# Refining a minibinder against a Fulvivirga protein

An exposed phenylalanine near the N terminus marks the binding site on this target, a pyridoxamine 5'-phosphate oxidase family protein from Fulvivirga. Leucines and charged residues share the surface with it. All structures and outcomes here are computed, not measured.

Target sequence: MLGKLNSFQCERLFLSETYGRLGCHSEDRTYVIPVSYVYSDGKIYGYTIEGLKIEMMRKNPKVCIQVDHIEDLAHWQSVIAWGEFRELKGKEADDAIHLLTNRLHPFRNSSTSRPKHGLERVQESYSPNSRMIAYEITISEMTGRFEKSQ

Starting binder: MSERVKKEKEKLIEKIENLLEEGIEKLNKLDNPKEKGYYSGKYQFQFDDLFVEFYWKVDEDDEELIEKLFKFVKKKKKEFVEEIEKR

Structure prediction before any mutation:
């Protein structure tokens, strides 16, 4: 059975997943990157370092994020969220970093197992000397699709 | 509803209710605004984490039950935020 996810199912997937793909576009180039994120009440928070992706989003803040849960080719859910990127500064950036640190903290639920890829990258890049750029995406629309056998 | 799913549902409800009470009590004892902000965010995530743990643990097809419990958790999270924003 193929279908559409309702709004609660879309939000639930964003809440339950920790890893997605950020889509951005500037000057005839589309860029898609893997991201770890924190979803909270219609907003997505992330961090990055200086580079092409952040420069593209500064020029064109219209972005999307896709997340999924895939068991196999006949059992999957996928959600895309469209929204607007905003770079955070000052207190807002500090608050977002605290939120991300709480969610992606190195010892959170992984004291006996390997950290997930997103958590490893956050942990390794989180230092006083690295310039982290905190951002939010205010979601304007979500759509989701699924497939299951019955 | 299976006895296992019923038991896990009851555990979730109890954990959410306890988290609400404990979170409000903790935040009401804090005077530093930056410390309050930090712990507020931390407690808000615990509401979400408890629901996600339940969701993946039960692996349940009853979407009506799942949506009902998701709404319950969101409501309690809102109650937490509203209570700590009072003077």
């Amino acid at each position: 059975m193929l279908g559409k996810l309702n709004s609660f199912q879309c939000e639930r997937l964003f809440l339950s997943e920790t890893y997605g793909r950020l889509g951005c576009h500037s000057e005839d180039r589309t860029y898609v990157i893997p991201v770890s994120y924190v979803y909270s009440d219609g907003k997505i928070y992330g961090y990055t370092i200086e580079g092409l992706k952040i420069e593209m989003m500064r020029k064109n803040p219209k972005v999307c994020i896709q997340v999924d849960h895939i068991e196999d080719l006949a059992h999957w859910q996928s959600v895309i969220a469209w929204g607007e990127f905003r770079e955070l500064k000052g207190k807002e950036a500090d608050d977002a970093i605290h939120l991300l640190t709480n969610r992606l903290h190195p010892f959170r639920n992984s004291s006996t197992s390997r950290p997930k890829h997103g958590l490893e990258r956050v942990q390794e890049s989180y230092s006083p000397n690295s310039r982290m750029i905190a951002y939010e995406i205010t979601i304007s629309e979500m759509t989701g699709r699924f497939e299951k056998s019955q | 509803m299976s006895e296992r799913v019923k038991k896990e549902k009851e555990k979730l409800i109890e954990k959410i209710e306890n988290l609400l009470e404990e979170g409000i009590e903790k935040l009401n004892k804090l005077d530093n605004p930056k410390e309050k902000g930090y712990y507020s965010g931390k407690y808000q995530f615990q509401f979400d984490d408890l629901f996600v743990e339940f969701y993946w643990k039960v692996d349940e097809d009853d979407e009506e039950l799942i949506e009902k419990l998701f709404k319950f958790v969101k409501k309690k999270k809102k109650e937490f935020v509203e209570e700590i924003e009072k003077r």

The 87-residue binder meets the target through its second and third helices. Each variant makes substitutions in the baseline, the best binder so far, and is compared with it.

## 1. G41A and K71Y

Gly41 in helix 2 has no steady contact, while Lys71 in helix 3 rests against target Phe8. Predicted affinity rises sharply, and this variant becomes the baseline. Ala41 only grazes target Leu99, and Tyr71 target Phe8, but the binder shifts, bringing its Tyr38 and Lys42 against Leu99. Alanine may stiffen the helix, although neither substitution is tested alone.

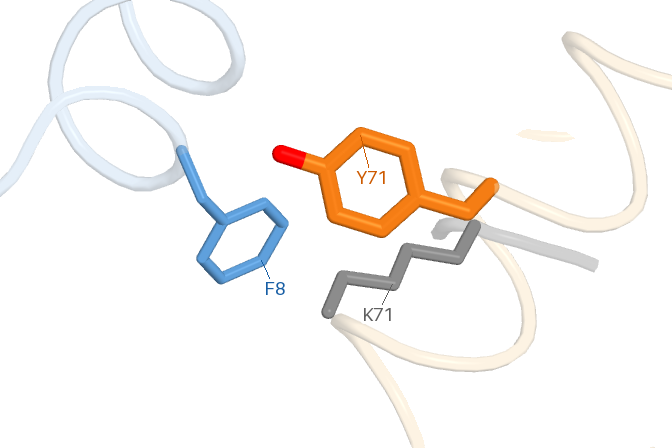
K71Y beside target Phe8, with the old side chain gray, the new one orange and target residues blue. These views use one predicted model apiece and draw its polar contacts as dashes; some don't hold up in repeat predictions, and the text doesn't count them.

## 2. P33V, K34L and K77T

Pro33 and Lys34 lie by target Lys91, while Lys77 hydrogen-bonds to target Ser40 and pairs with target Asp41. The variant badly underperforms in silico. No reliable binding arrangement emerges; losing Lys77's polar contacts may contribute.

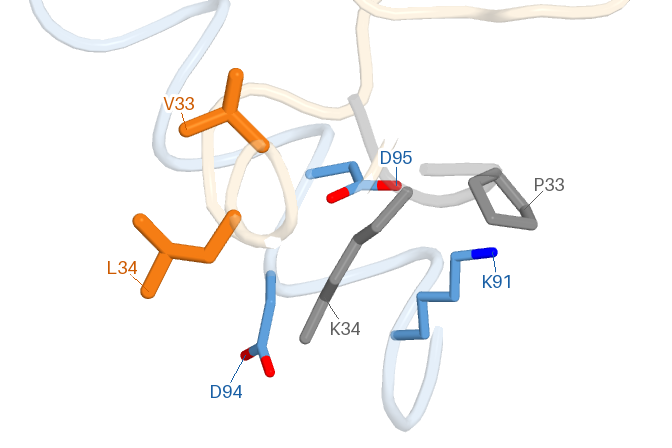
K34L and P33V laid onto the baseline pose, near target Lys91, Asp94 and Asp95.

## 3. D48N and D49W

In helix 2, Asp48 contacts target Leu15 and Ser40, and Asp49 forms a salt bridge with target Arg103. Predicted binding is much weaker. The binder's placement becomes uncertain, perhaps because bulky tryptophan suits this polar spot poorly.

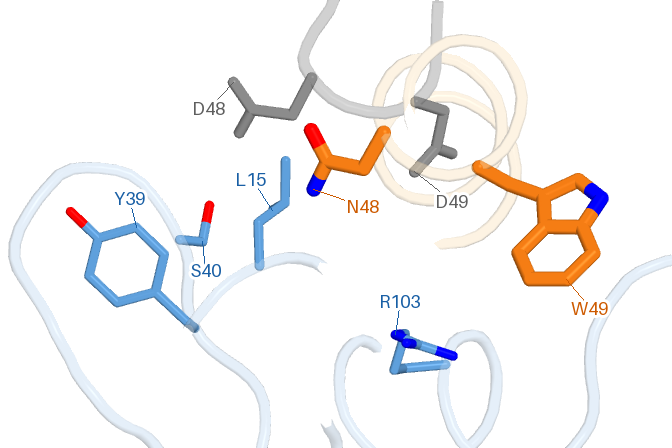
D48N and D49W with target Leu15, Tyr39, Ser40 and Arg103.

## 4. E10K, F45N, F51I and W56Y

Phe45 sits among target Val38, Ser40, Tyr45, Leu99 and Arg103. Phe51 meets target Arg12 and Leu15, Trp56 meets target Ser16, and Glu10 in helix 1 has no partner. The predicted effect is strongly negative. In a shifted pose, Asn45 and Tyr56 only brush the target and Ile51 loses contact, suggesting that too much nonpolar packing is gone.

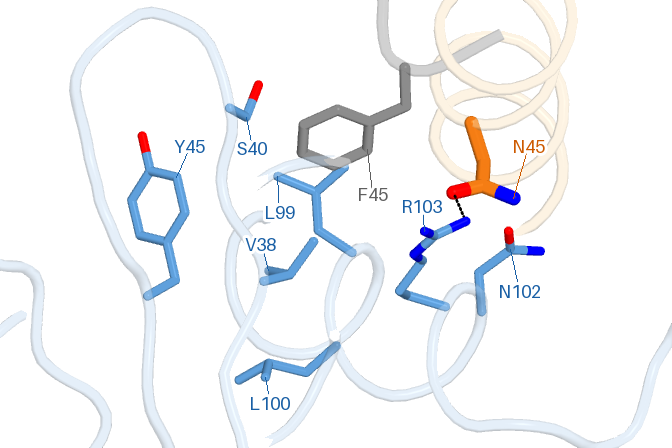
F45N amid target residues including Val38, Leu99 and Arg103.

## 5. K34N, D49Y and F70M

Lys34 touches target Lys91, Asp49 pairs with target Arg103, and Phe70 in helix 3 covers target Phe8, Glu11 and Leu15. Predicted affinity falls steeply. With no dependable pose, one can only infer that flexible methionine may replace the broad ring poorly.

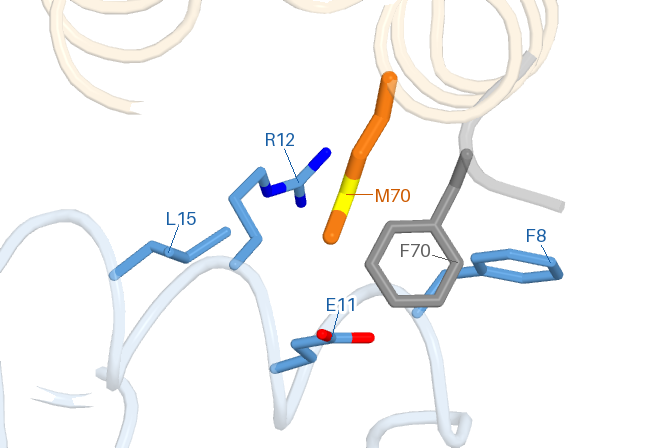
F70M with target Phe8, Glu11, Arg12 and Leu15.

## 6. E67W and Y71M

Glu67 leans on target Phe8, which the binder's Tyr71 grazes from one helical turn away. The pair is predicted to diminish binding greatly. The modelled complex is unreliable, possibly because tryptophan crowds the target's ring.

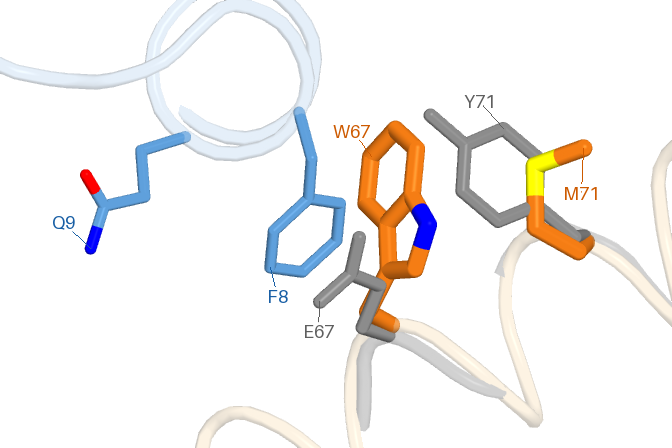
E67W and Y71M laid onto the baseline pose, near target Phe8 and Gln9.

## 7. I13E, V52A, E67K and F70K

Val52 contacts target Leu15 and Ser16, Glu67 and Phe70 share target Phe8, and Ile13 lies outside the interface. Predicted binding is far weaker, with no convincing pose. Lysine at 70 puts charge against a largely nonpolar patch, a plausible cost, and I13E could disturb the binder's own fold.

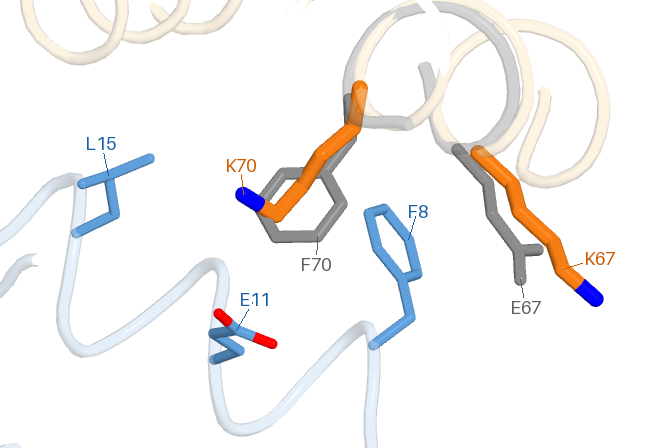
F70K and E67K laid onto the baseline pose, near target Phe8, Glu11 and Leu15.

## 8. F45I and V52L

Phe45 spans the patch between target Val38 and Arg103, and Val52 meets target Leu15 and Ser16. This variant outperforms the baseline in silico and replaces it. Ile45 settles against target Leu99, Asn102 and Arg103, while Leu52 keeps valine's partners. The binder shifts, seating its Ala41 and Gln44 on Leu99. Together, the two aliphatic side chains may let helix 2 fit more snugly.

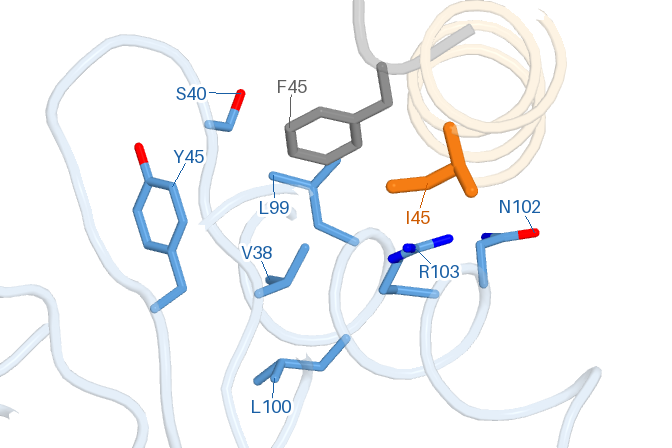
F45I amid target residues including Leu99, Asn102 and Arg103.

## 9. D48S and W56F

Asp48 rests on target Leu15, while Trp56 skims target Arg12, Ser16 and Arg114. Predicted affinity is essentially unchanged, so neither substitution is kept. Ser48 still reaches target Leu15 and Phe56 lies against target Ser16, suggesting that neither the charge nor the larger ring is essential.

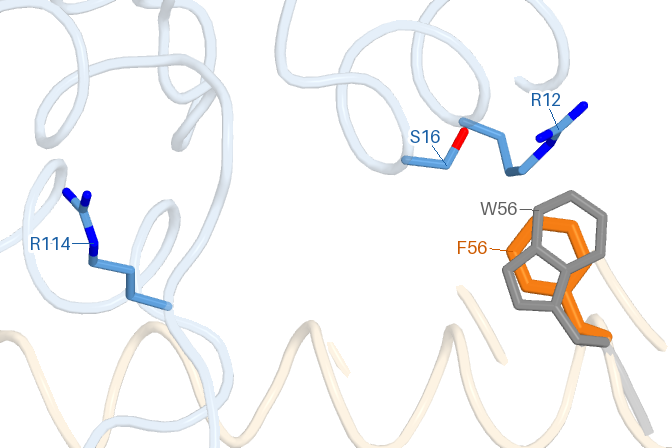
W56F with target Arg12, Ser16 and Arg114.

## 10. D48H, D49E and E63V

Asp48 touches target Leu15, Asp49 pairs with target Arg103, and Glu63 hydrogen-bonds to target Gln9. The predicted effect is severely negative, and the binder cannot be placed reliably. Valine's side chain cannot hydrogen-bond, and the larger residues at 48 and 49 may fit poorly.

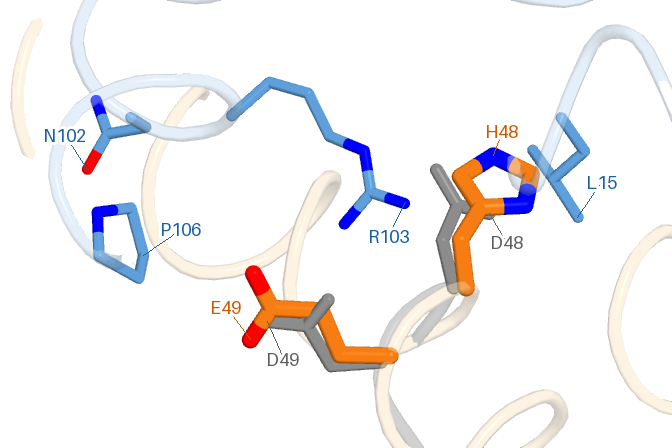
D48H and D49E laid onto the baseline pose, near target Leu15, Asn102, Arg103 and Pro106.

## 11. K42S and I45Q

Lys42 grazes target Asn102, and Ile45 nestles against target Leu99, Asn102 and Arg103. Predicted affinity falls sharply. Gln45 retains some packing and hydrogen-bonds to the backbone of target Leu99, but binder Ala41 and Gln44 each lose a contact. The new bond may not repay the cost of stripping water from an amide.

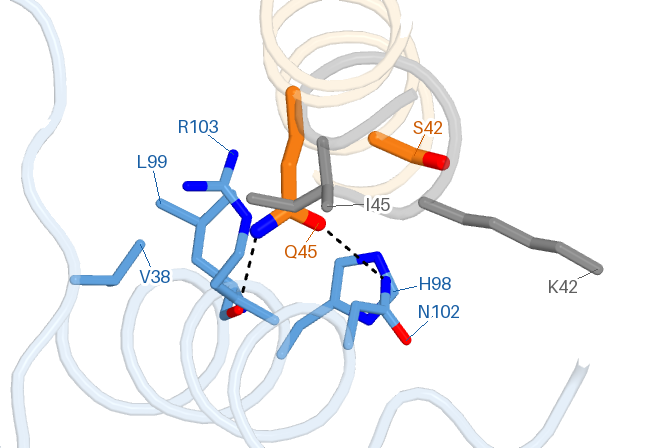
I45Q and K42S with target Val38, His98, Leu99, Asn102 and Arg103.

## 12. A41K and E63L

Ala41 sits against target His98 and Leu99, and Glu63 hydrogen-bonds to target Gln9. The variant underperforms by a wide margin in silico. Lys41 trades target His98 for Asp95, and Leu63 hardly reaches Gln9. Crowding at 41, the missing hydrogen bond, or both could be responsible.

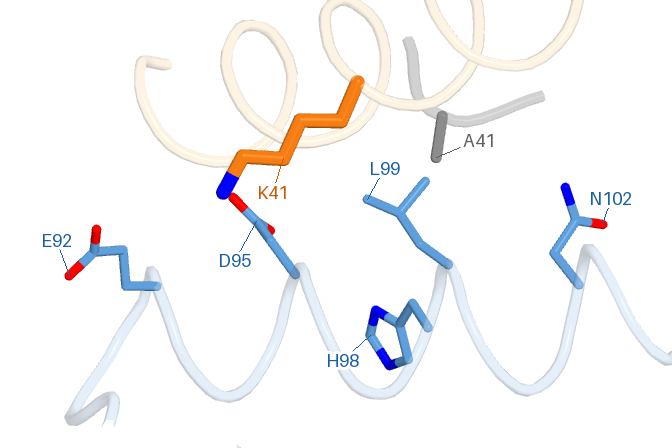
A41K amid target residues including Asp95, His98 and Leu99.

## 13. D48E and K77Y

Asp48 meets target Leu15, and Lys77 hydrogen-bonds to target Ser40. These substitutions are predicted to diminish binding severely, leaving no trustworthy pose. As in variant 2, losing lysine near the acidic target Asp41 may matter, though it is never changed alone.

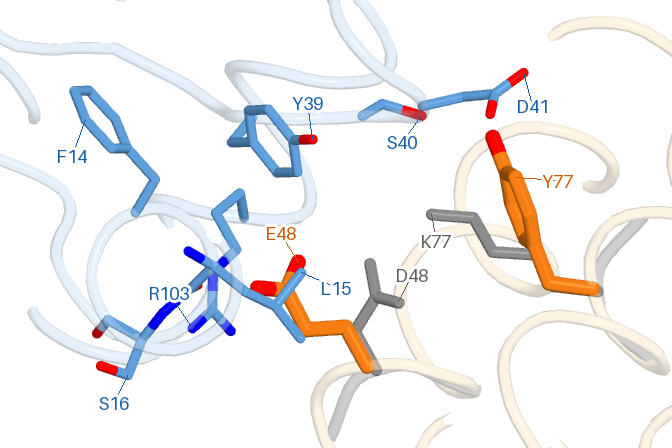
D48E and K77Y laid onto the baseline pose, near target residues including Leu15, Ser40 and Asp41.

## 14. K42R, I66Q and K74R

Lys42 brushes target Asn102, Ile66 touches target Phe8, and Lys74 pairs with target Glu11. Predicted binding is stronger, and all three substitutions enter the baseline. Arg42 lies against target Asn102, and Arg74 bridges target Glu11 and Asp41. Gln66 stays on target Phe8, joined after a shift by binder Phe51, Tyr55 and Glu63. Arginine's long reach and broad charged group may help.

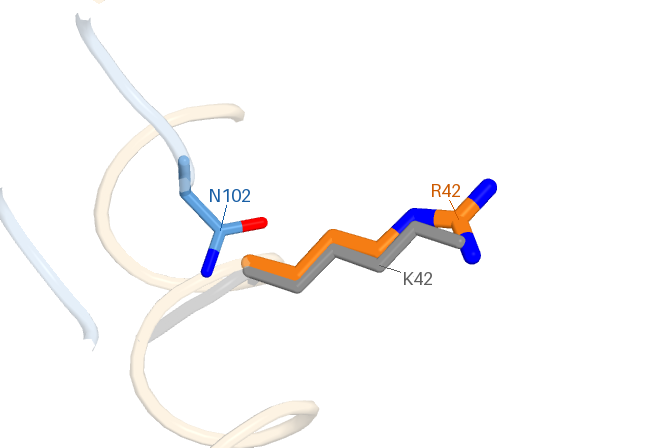
K42R beside target Asn102.

## 15. I45E, E63K and R74M

Ile45 contacts target Leu99, Asn102 and Arg103; Glu63 hydrogen-bonds to target Asn6 and Gln9; Arg74 holds target Glu11 and Asp41. Predicted affinity falls a long way, and no credible pose remains. Charging a nonpolar contact, reversing another charge and removing salt bridges could each contribute.

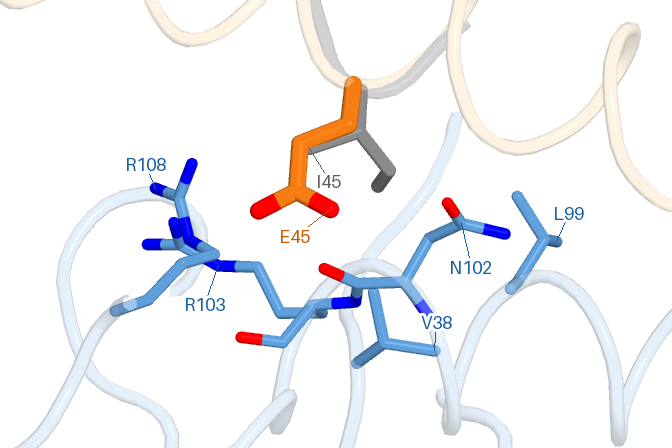
I45E laid onto the baseline pose, near target residues including Leu99, Asn102 and Arg103.

## 16. D49N, Y55A, W56K and D62E

Asp49 pairs with target Arg103 and Arg108, and Tyr55 contacts target Phe8 and Arg12. Trp56 skims that same Arg12, while Asp62, in a loop, has no partner. The combination is predicted to boost binding and is carried forward. Of the new residues, only Asn49 even grazes the target, so their contacts do not explain the gain. Removing the rings may free target Arg12, which now engages binder Phe51, Glu63 and Gln66.

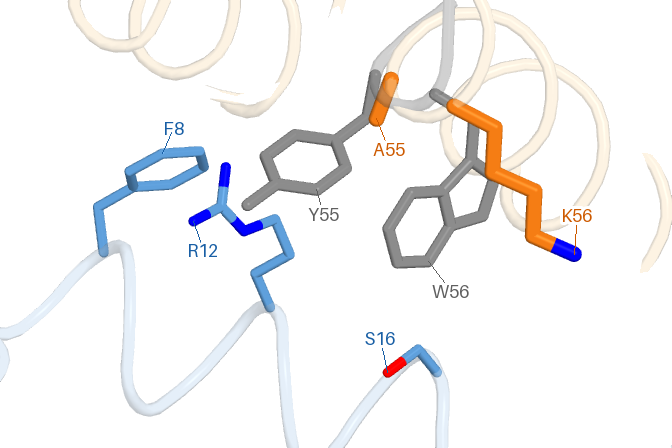
Y55A and W56K with target Phe8, Arg12 and Ser16.

## What the target wants from a binder

Variant 16 is the best overall, with far stronger predicted binding than the starting design. It combines the substitutions of variants 1, 8, 14 and 16.

Final binder: MSERVKKEKEKLIEKIENLLEEGIEKLNKLDNPKEKGYYSARYQIQFDNLFLEFAKKVDEDEEELQEKLFYFVRKKKKEFVEEIEKR

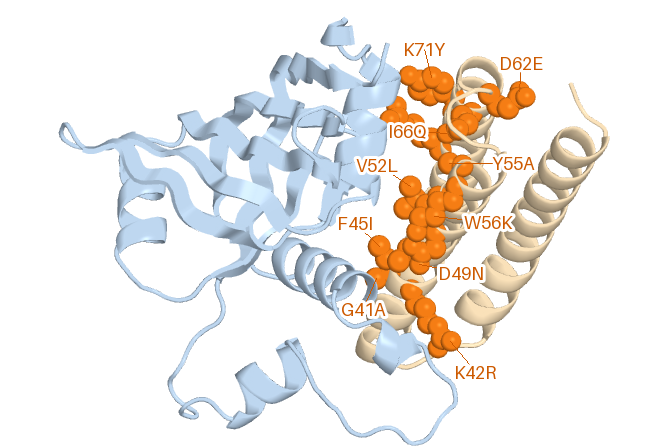
The final complex, with the target pale blue, the binder pale orange and substituted side chains as orange spheres.

On binder helix 2, the predictions favor a small residue at 41 and a nonpolar one at 45 against target Leu99, with Arg42 beside target Asn102. Binder Phe51, Leu52 and Phe70 supply nonpolar cover for the patch around target Phe8 and Leu15.

On helix 3, they favor acidic Glu63 and polar Gln66 facing target Arg12, and basic residues at 74, 77 and 78 facing target Glu11, Ser40 and Asp41. The rings at binder positions 55 and 56 and the charge at 49 appear dispensable.

The predictions disfavor polar or charged residues at 45, lysine at 41, aromatic bulk at 49, and loss of Glu63, Phe70 or the positive charges at 74 and 77. Because every variant combines substitutions, each of these preferences remains an inference.